Substitutions in a minibinder against a hydrogenase expression/formation protein

The target is the hydrogenase expression/formation protein from Skermanella.

Target sequence: MANPVIERLIGIEGCPVVTAENVDEFLALDGMVVLFFTGDPRQRPESNDVAVVLREMSSVFPGQIRVGIVDQAAEESLKPRFGVLVVPTLVYLRQGKFVGLIPRIQDWQVYIEKTRGFLAAA

Starting binder sequence: PTFEDFMSLFIALIGEALDNGMGLEKFKQKFIPIFKDIVKAGATPKEKEFYRRVIKDYLELSDKQIDKLWKDVEAAAN

Co-folded model of the target and the binder:
């Protein structure tokens, strides 16, 4: 992984790396889970901005979401399962059920409003 | 046809809508035949809700817009 912000999510924030082998275990966690499909951050620098958003969301929604970083090797096999057409994309699920997704980099307000809405709807 | 086949057609349609500025009515008319085949193949309520949510999120539709679109789509498939 060549992106320091994403590396810090894994190494410091403790976000698991989600693979084709462990994705069902990740989806089985309690509460809202978020799959972060990054693409190649060297070609998609906006993935750094989404990683910053995810780090800050722990302050806005403490203990309410769990983020998993989709391993780049697993992205193409997992994208169709979760409706991911573009990267970066955040996919929200609860108890294994698809709740919604946020495609592309968005303004901070959009992430807050959509996340609040997904948490309320679930 | 498999889930991957339907997803490929659906992905292509969403991509066309985003790239070309497709109007909502035109999107609906192109999606209806795909949705009919999905229903014929035995789509569960969970699978139908997945397509509904993905359309809403990618096309950035309001609750009113997706409700109207989905009502029309389901009516056409029944």
């Amino acid at each position: 992984m060549a992106n320091p912000v994403i590396e810090r999510l894994i190494g410091i924030e403790g976000c698991p790396v989600v693979t084709a082998e462990n994705v069902d275990e990740f989806l089985a966690l309690d509460g809202m889970v978020v799959l972060f499909f990054t693409g190649d951050p060297r070609q998609r620098p906006e993935s750094n901005d989404v990683a910053v958003v995810l780090r800050e969301m722990s302050s806005v929604f403490p203990g309410q979401i769990r983020v998993g970083i989709v391993d780049q090797a697993a992205e193409e096999s997992l994208k169709p399962r979760f409706g991911v057409l573009v990267v970066p994309t955040l996919v929200y699920l609860r108890q294994g059920k698809f709740v919604g997704l946020i495609p592309r980099i968005q303004d901070w307000q959009v992430y807050i409003e959509k996340t609040r809405g997904f948490l309320a709807a679930a | 046809p498999t889930f991957e086949d339907f997803m490929s057609l659906f992905i292509a349609l969403i991509g066309e809508a985003l790239d070309n500025g497709m109007g909502l009515e035109k999107f609906k008319q192109k999606f209806i035949p795909i949705f009919k085949d999905i229903v014929k193949a035995g789509a569960t309520p969970k699978e139908k809700e997945f397509y509904r949510r993905v359309i809403k999120d990618y096309l950035e539709l309001s609750d009113k817009q997706i409700d109207k679109l989905w009502k029309d789509v389901e009516a056409a498939a029944n």

All structures and effects on binding described here come from computational prediction, and none from laboratory measurement.

Design 1. When you put D57->Y into the starting binder, our first reference, predicted affinity falls. D57, on binder helix 3, rests against target L101 and hydrogen-bonds to its backbone. The tyrosine variant has no reliable modelled placement, so we can only infer that a large ring substitutes poorly for the short acid. The reference stays.

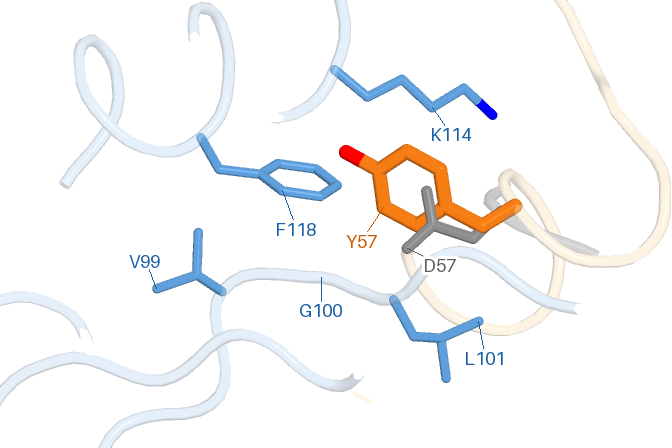
D57->Y near target V99, G100, L101, K114 and F118, with the old side chain gray, the new one orange and target residues blue. These views use one predicted model apiece and draw its polar contacts as dashes; the discussion ignores those that don't recur across predictions.

Design 2. Predicted binding with V54->Y and D57->Q worsens. In the reference, binder V54 sits against target F98, and binder D57 engages target L101. The new contacts are uncertain, and with two substitutions together we cannot blame either alone. Neither is kept.

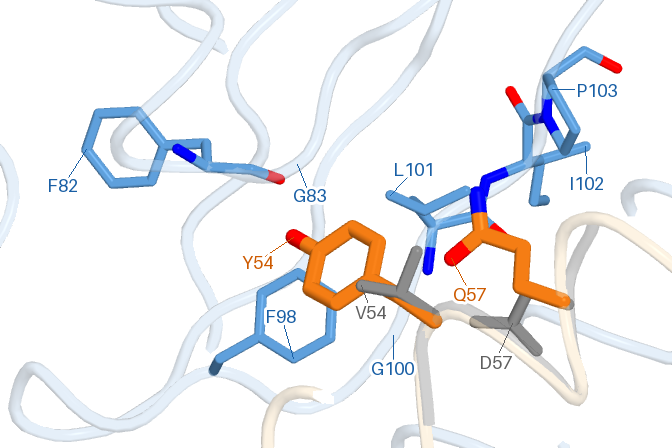
V54->Y and D57->Q, overlaid on the reference pose, near target F82, F98, L101 and P103.

Design 3. Against the reference, the F3->D variant ties on predicted affinity. F3, on binder helix 1, only grazes target P80 and R81, and aspartate makes no lasting contact. There is probably little to lose here at this stage, and the reference keeps F3.

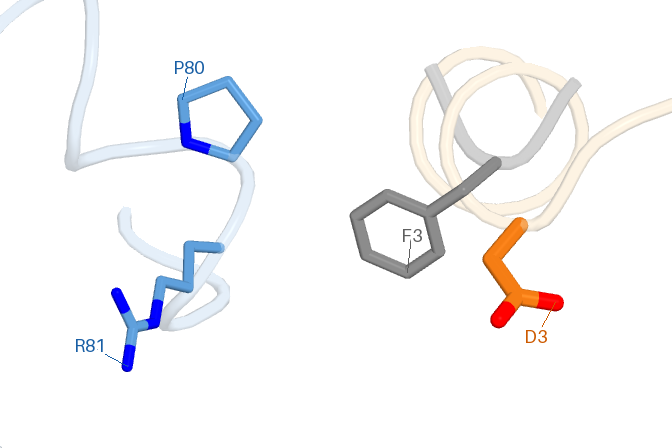
F3->D beside target P80 and R81.

Design 4. When you introduce Y58->R and E60->D, computed affinity drops. Binder Y58 hydrogen-bonds to the backbone of target G83 and L85 and lies against L85, L101 and P103, whereas binder E60, in a loop, just brushes target Q106. The variant cannot be placed with confidence. Losing the ring is the likelier cause, though the pair does not isolate it. Both are dropped.

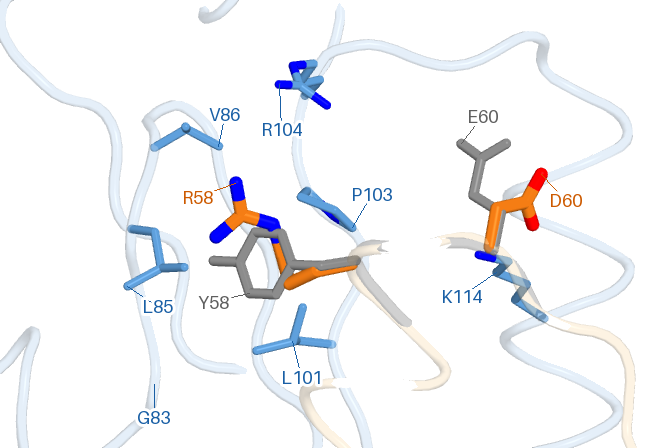
Y58->R and E60->D, overlaid on the reference pose, near target G83, L85, L101 and P103.

Design 5. Modelled binding with I11->L improves greatly. On binder helix 1, isoleucine touches target L85, while leucine reaches both L85 and G83 in the same loop. The two are equal in size, but leucine branches farther from the backbone, which may fit it to the space beside a glycine. This becomes the reference.

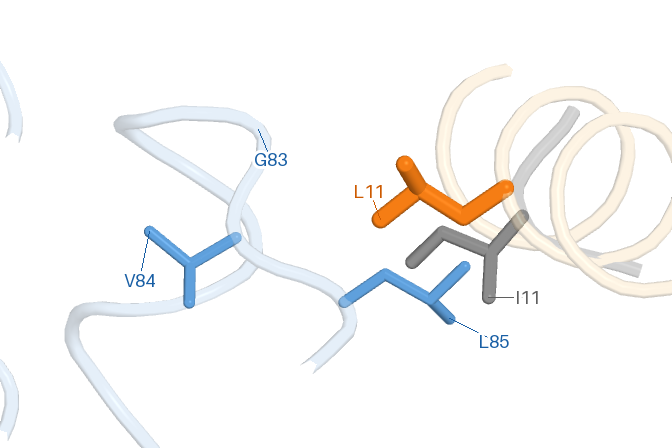
I11->L beside target G83, V84 and L85.

Design 6. Compared with the reference, the K46->L variant is about level in expected affinity. Binder K46 skims target G96, and leucine skims target K97 instead. Neither makes substantial contact, so the hydrophobic side chain probably buries little surface. It is not carried forward.

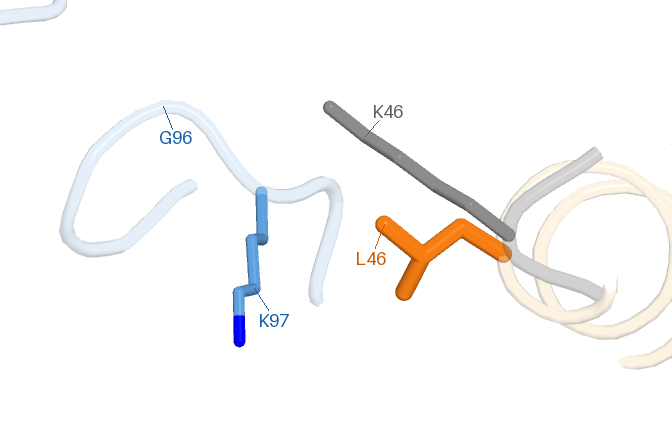
K46->L beside target G96 and K97.

Design 7. When you put D57->L into the binder, predicted affinity falls sharply. Leucine roughly resembles aspartate in shape, but its side chain cannot hydrogen-bond to the backbone of target L101. That loss may contribute, although there is no trustworthy structure to check. D57 stays.

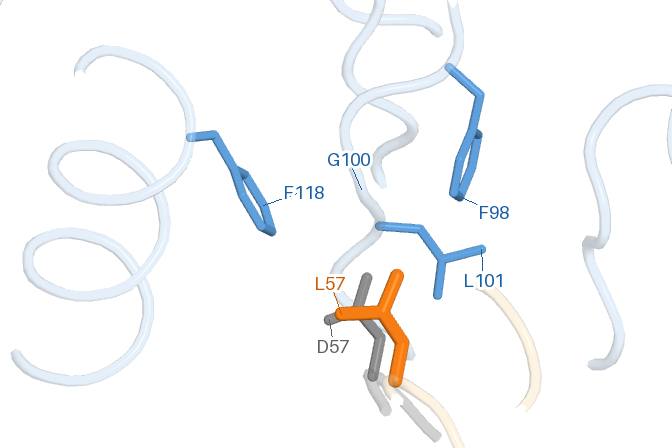
D57->L near target F98, G100, L101 and F118.

Design 8. Computed binding with F50->V improves. F50, on binder helix 3, contacts target F82 and F98, and valine keeps only F98. Elsewhere, however, binder E4 now meets target P80 and R81, and binder M7 gains target G83. The smaller side chain may let helix 1 settle closer. This design, carrying L11 and V50, becomes the reference.

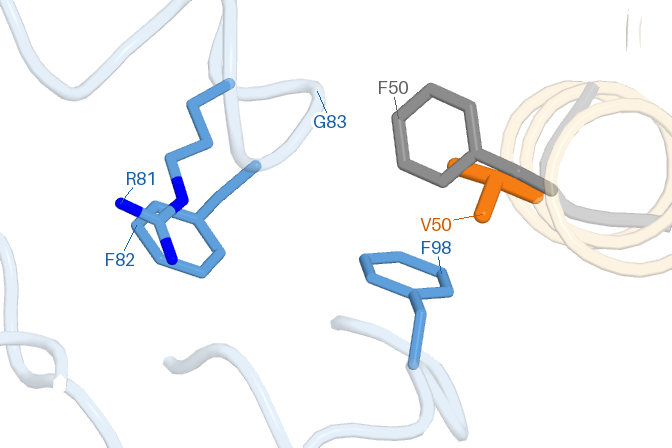
F50->V near target R81, F82, G83 and F98.

Design 9. Against the reference, the Y58->H variant roughly ties on modelled affinity. Histidine keeps the hydrogen bond to target G83 and the packing with L85 and L101, but loses the L85 hydrogen bond and the P103 contact. Binder L11 also picks up target V84. A smaller polar ring seems adequate, but the reference retains Y58.

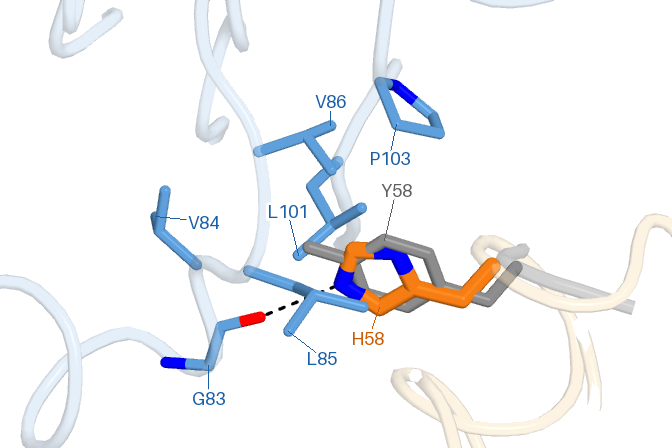
Y58->H near target G83, V84, L85, L101 and P103.

Design 10. When you make the E4->R substitution, expected affinity drops steeply. Binder E4 lies against target P80 and R81. Arginine keeps P80 and adds a hydrogen bond to the backbone of target S77, but loses R81. Repulsion between the two positive side chains plausibly outweighs the new bond, and E4 stays.

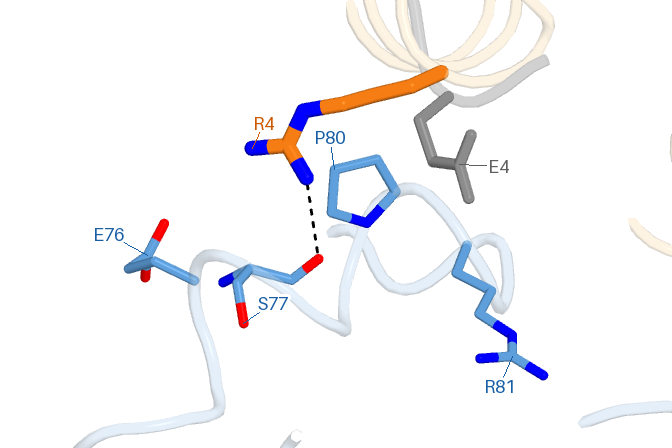
E4->R near target E76, S77, P80 and R81.

Design 11. Predicted binding with D57->W becomes much worse. No dependable bound arrangement emerges, so the new contacts are unknown. As with tyrosine, a bulky ring presumably cannot reproduce aspartate's compact polar contact with the backbone of target L101. The reference is unchanged.

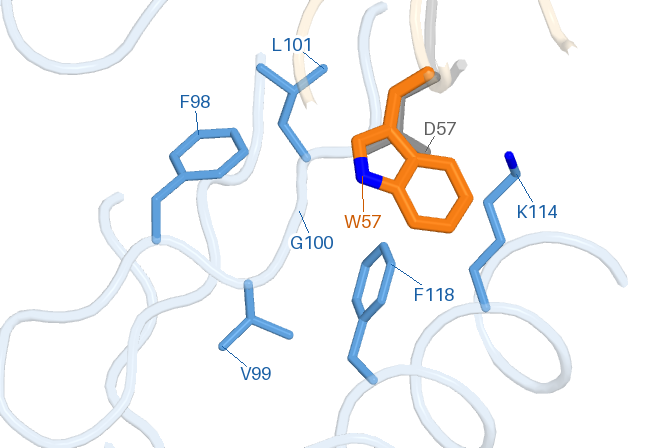
D57->W near target F98, V99, L101, K114 and F118.

Design 12. Against the reference, the V50->R variant loses heavily on computed affinity. Like valine, arginine touches target F98, and it adds a hydrogen bond to the backbone of target R81. The contacts alone do not explain the loss, though fitting a long, charged side chain beside the aromatic ring may be costly. V50 stays.

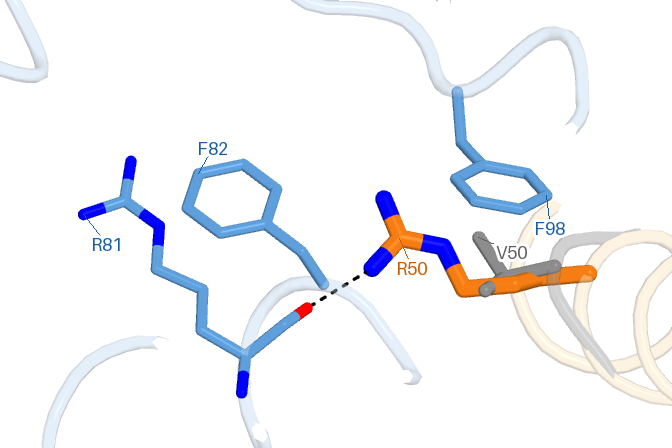
V50->R near target R81, F82 and F98.

Design 13. When you put E4->K into the binder, modelled affinity falls a long way. Glutamate's packing with target P80 and R81 gives way to glancing contacts with those residues and S77. Both positive replacements fare badly, strengthening the inference that a like charge is unwelcome beside target R81. E4 is retained.

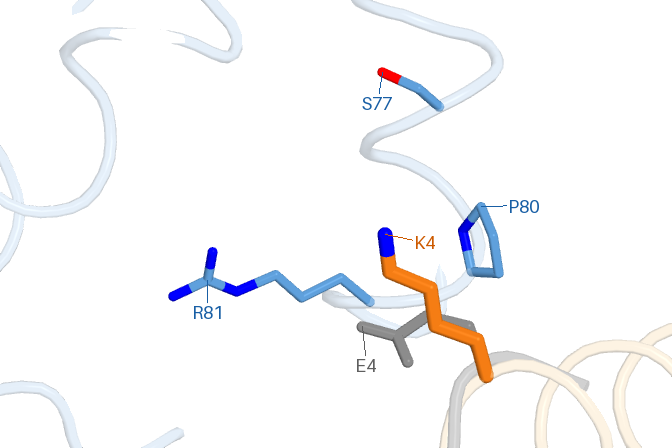
E4->K near target S77, P80 and R81.

Design 14. Binding with D57->E is predicted to worsen. Glutamate still touches target L101, reaches P103 and forms a salt bridge with target K114, but the hydrogen bond to the L101 backbone disappears. One extra carbon apparently carries the acid out of position, and the new contacts do not compensate. D57 remains.

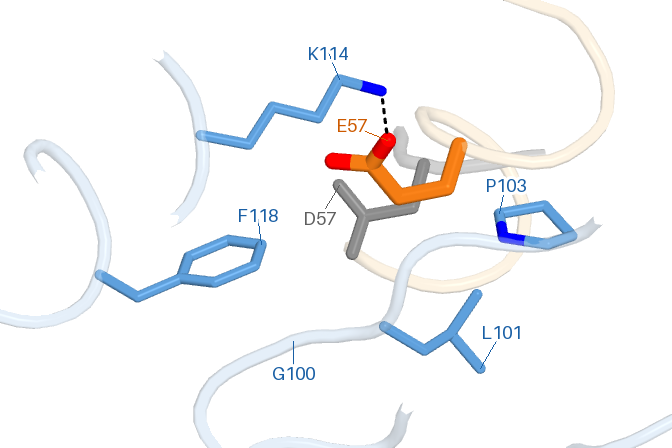
D57->E near target G100, L101, P103, K114 and F118.

Design 15. Set against the reference, the Y58->V variant is far behind on predicted affinity. Its position on the target is uncertain. Valine has neither a ring to lay against target L85 and L101 nor a polar group for the G83 backbone, features that tyrosine and histidine share and that probably matter here. Y58 is kept.

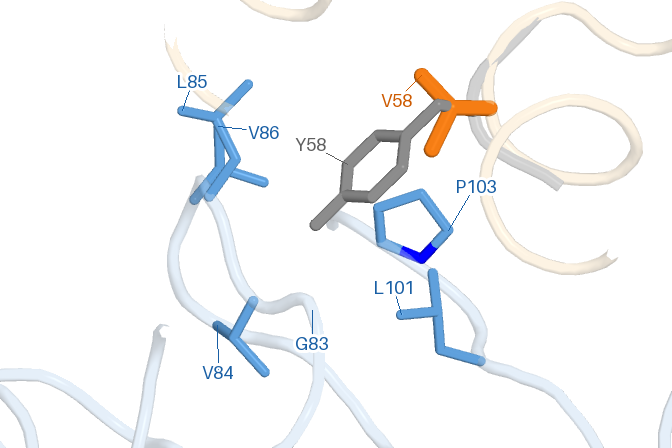
Y58->V, overlaid on the reference pose, near target G83, L85, L101 and P103.

Design 16. When you introduce D57->N, computed affinity declines sharply. Yet asparagine preserves both the packing and the backbone hydrogen bond with target L101, and binder R53 gains a hydrogen bond to the backbone of target F98. These contacts do not account for the result, which suggests that aspartate's negative charge also matters. The reference stands.

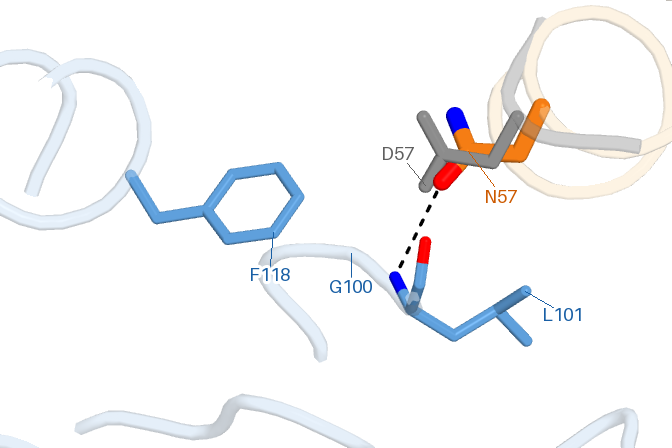
D57->N near target G100, L101 and F118.

Design 17. Predicted binding with K46->D and R53->L improves. Binder K46 has no persistent contact in the reference, whereas aspartate forms a salt bridge with target K97. Binder R53 spans target F98, V99, G100 and F118, and leucine keeps just F98 and V99. The charge pair, the compact hydrophobic contact or both may help, since neither substitution is tested alone. Both are kept.

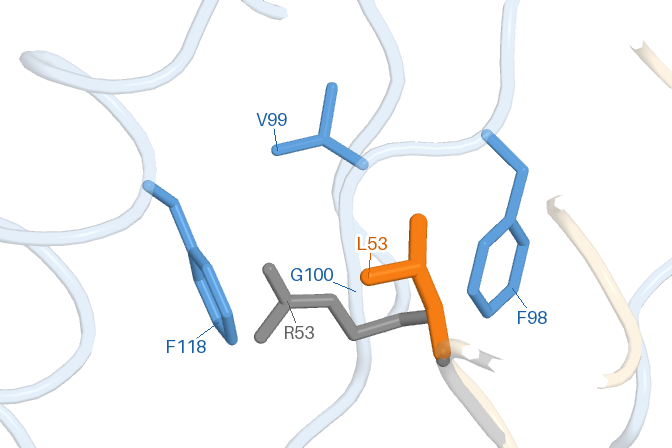
R53->L near target F98, V99, G100 and F118.

Design 17 is the best overall. It carries I11->L, K46->D, F50->V and R53->L, has a confidently modelled interface, and is predicted to bind far better than the starting binder.

Final binder sequence: PTFEDFMSLFLALIGEALDNGMGLEKFKQKFIPIFKDIVKAGATPDEKEVYRLVIKDYLELSDKQIDKLWKDVEAAAN

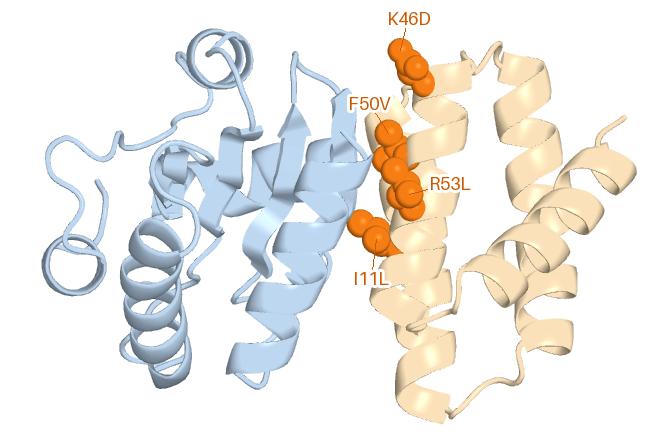
The whole final complex, with the target pale blue, the binder pale orange and side chains that differ from the start as orange spheres.

The predictions favor a binder that covers the target's G83 to L85 loop and K97 to L101 strand with well-fitted hydrophobic side chains. On binder helix 1, M7 meets target P80 and G83, I14 meets L85, and position 11 does much better with leucine than isoleucine. On binder helix 3, V50, L53 and V54 gather around target F98, with small valine preferred over phenylalanine or arginine at position 50.

They also favor precisely placed polar groups. Binder position 57 prefers aspartate at the target L101 backbone over every replacement tried, even glutamate and asparagine. Position 58 suits a hydrogen-bonding ring, tyrosine or histidine, beside target G83. Acidic binder residues sit well near basic target residues, E4 by R81 and D46 by K97, although D46 is supported only together with L53. The changes to avoid are a positive charge at binder position 4, a large side chain at 50, replacement of D57 and loss of the ring at 58.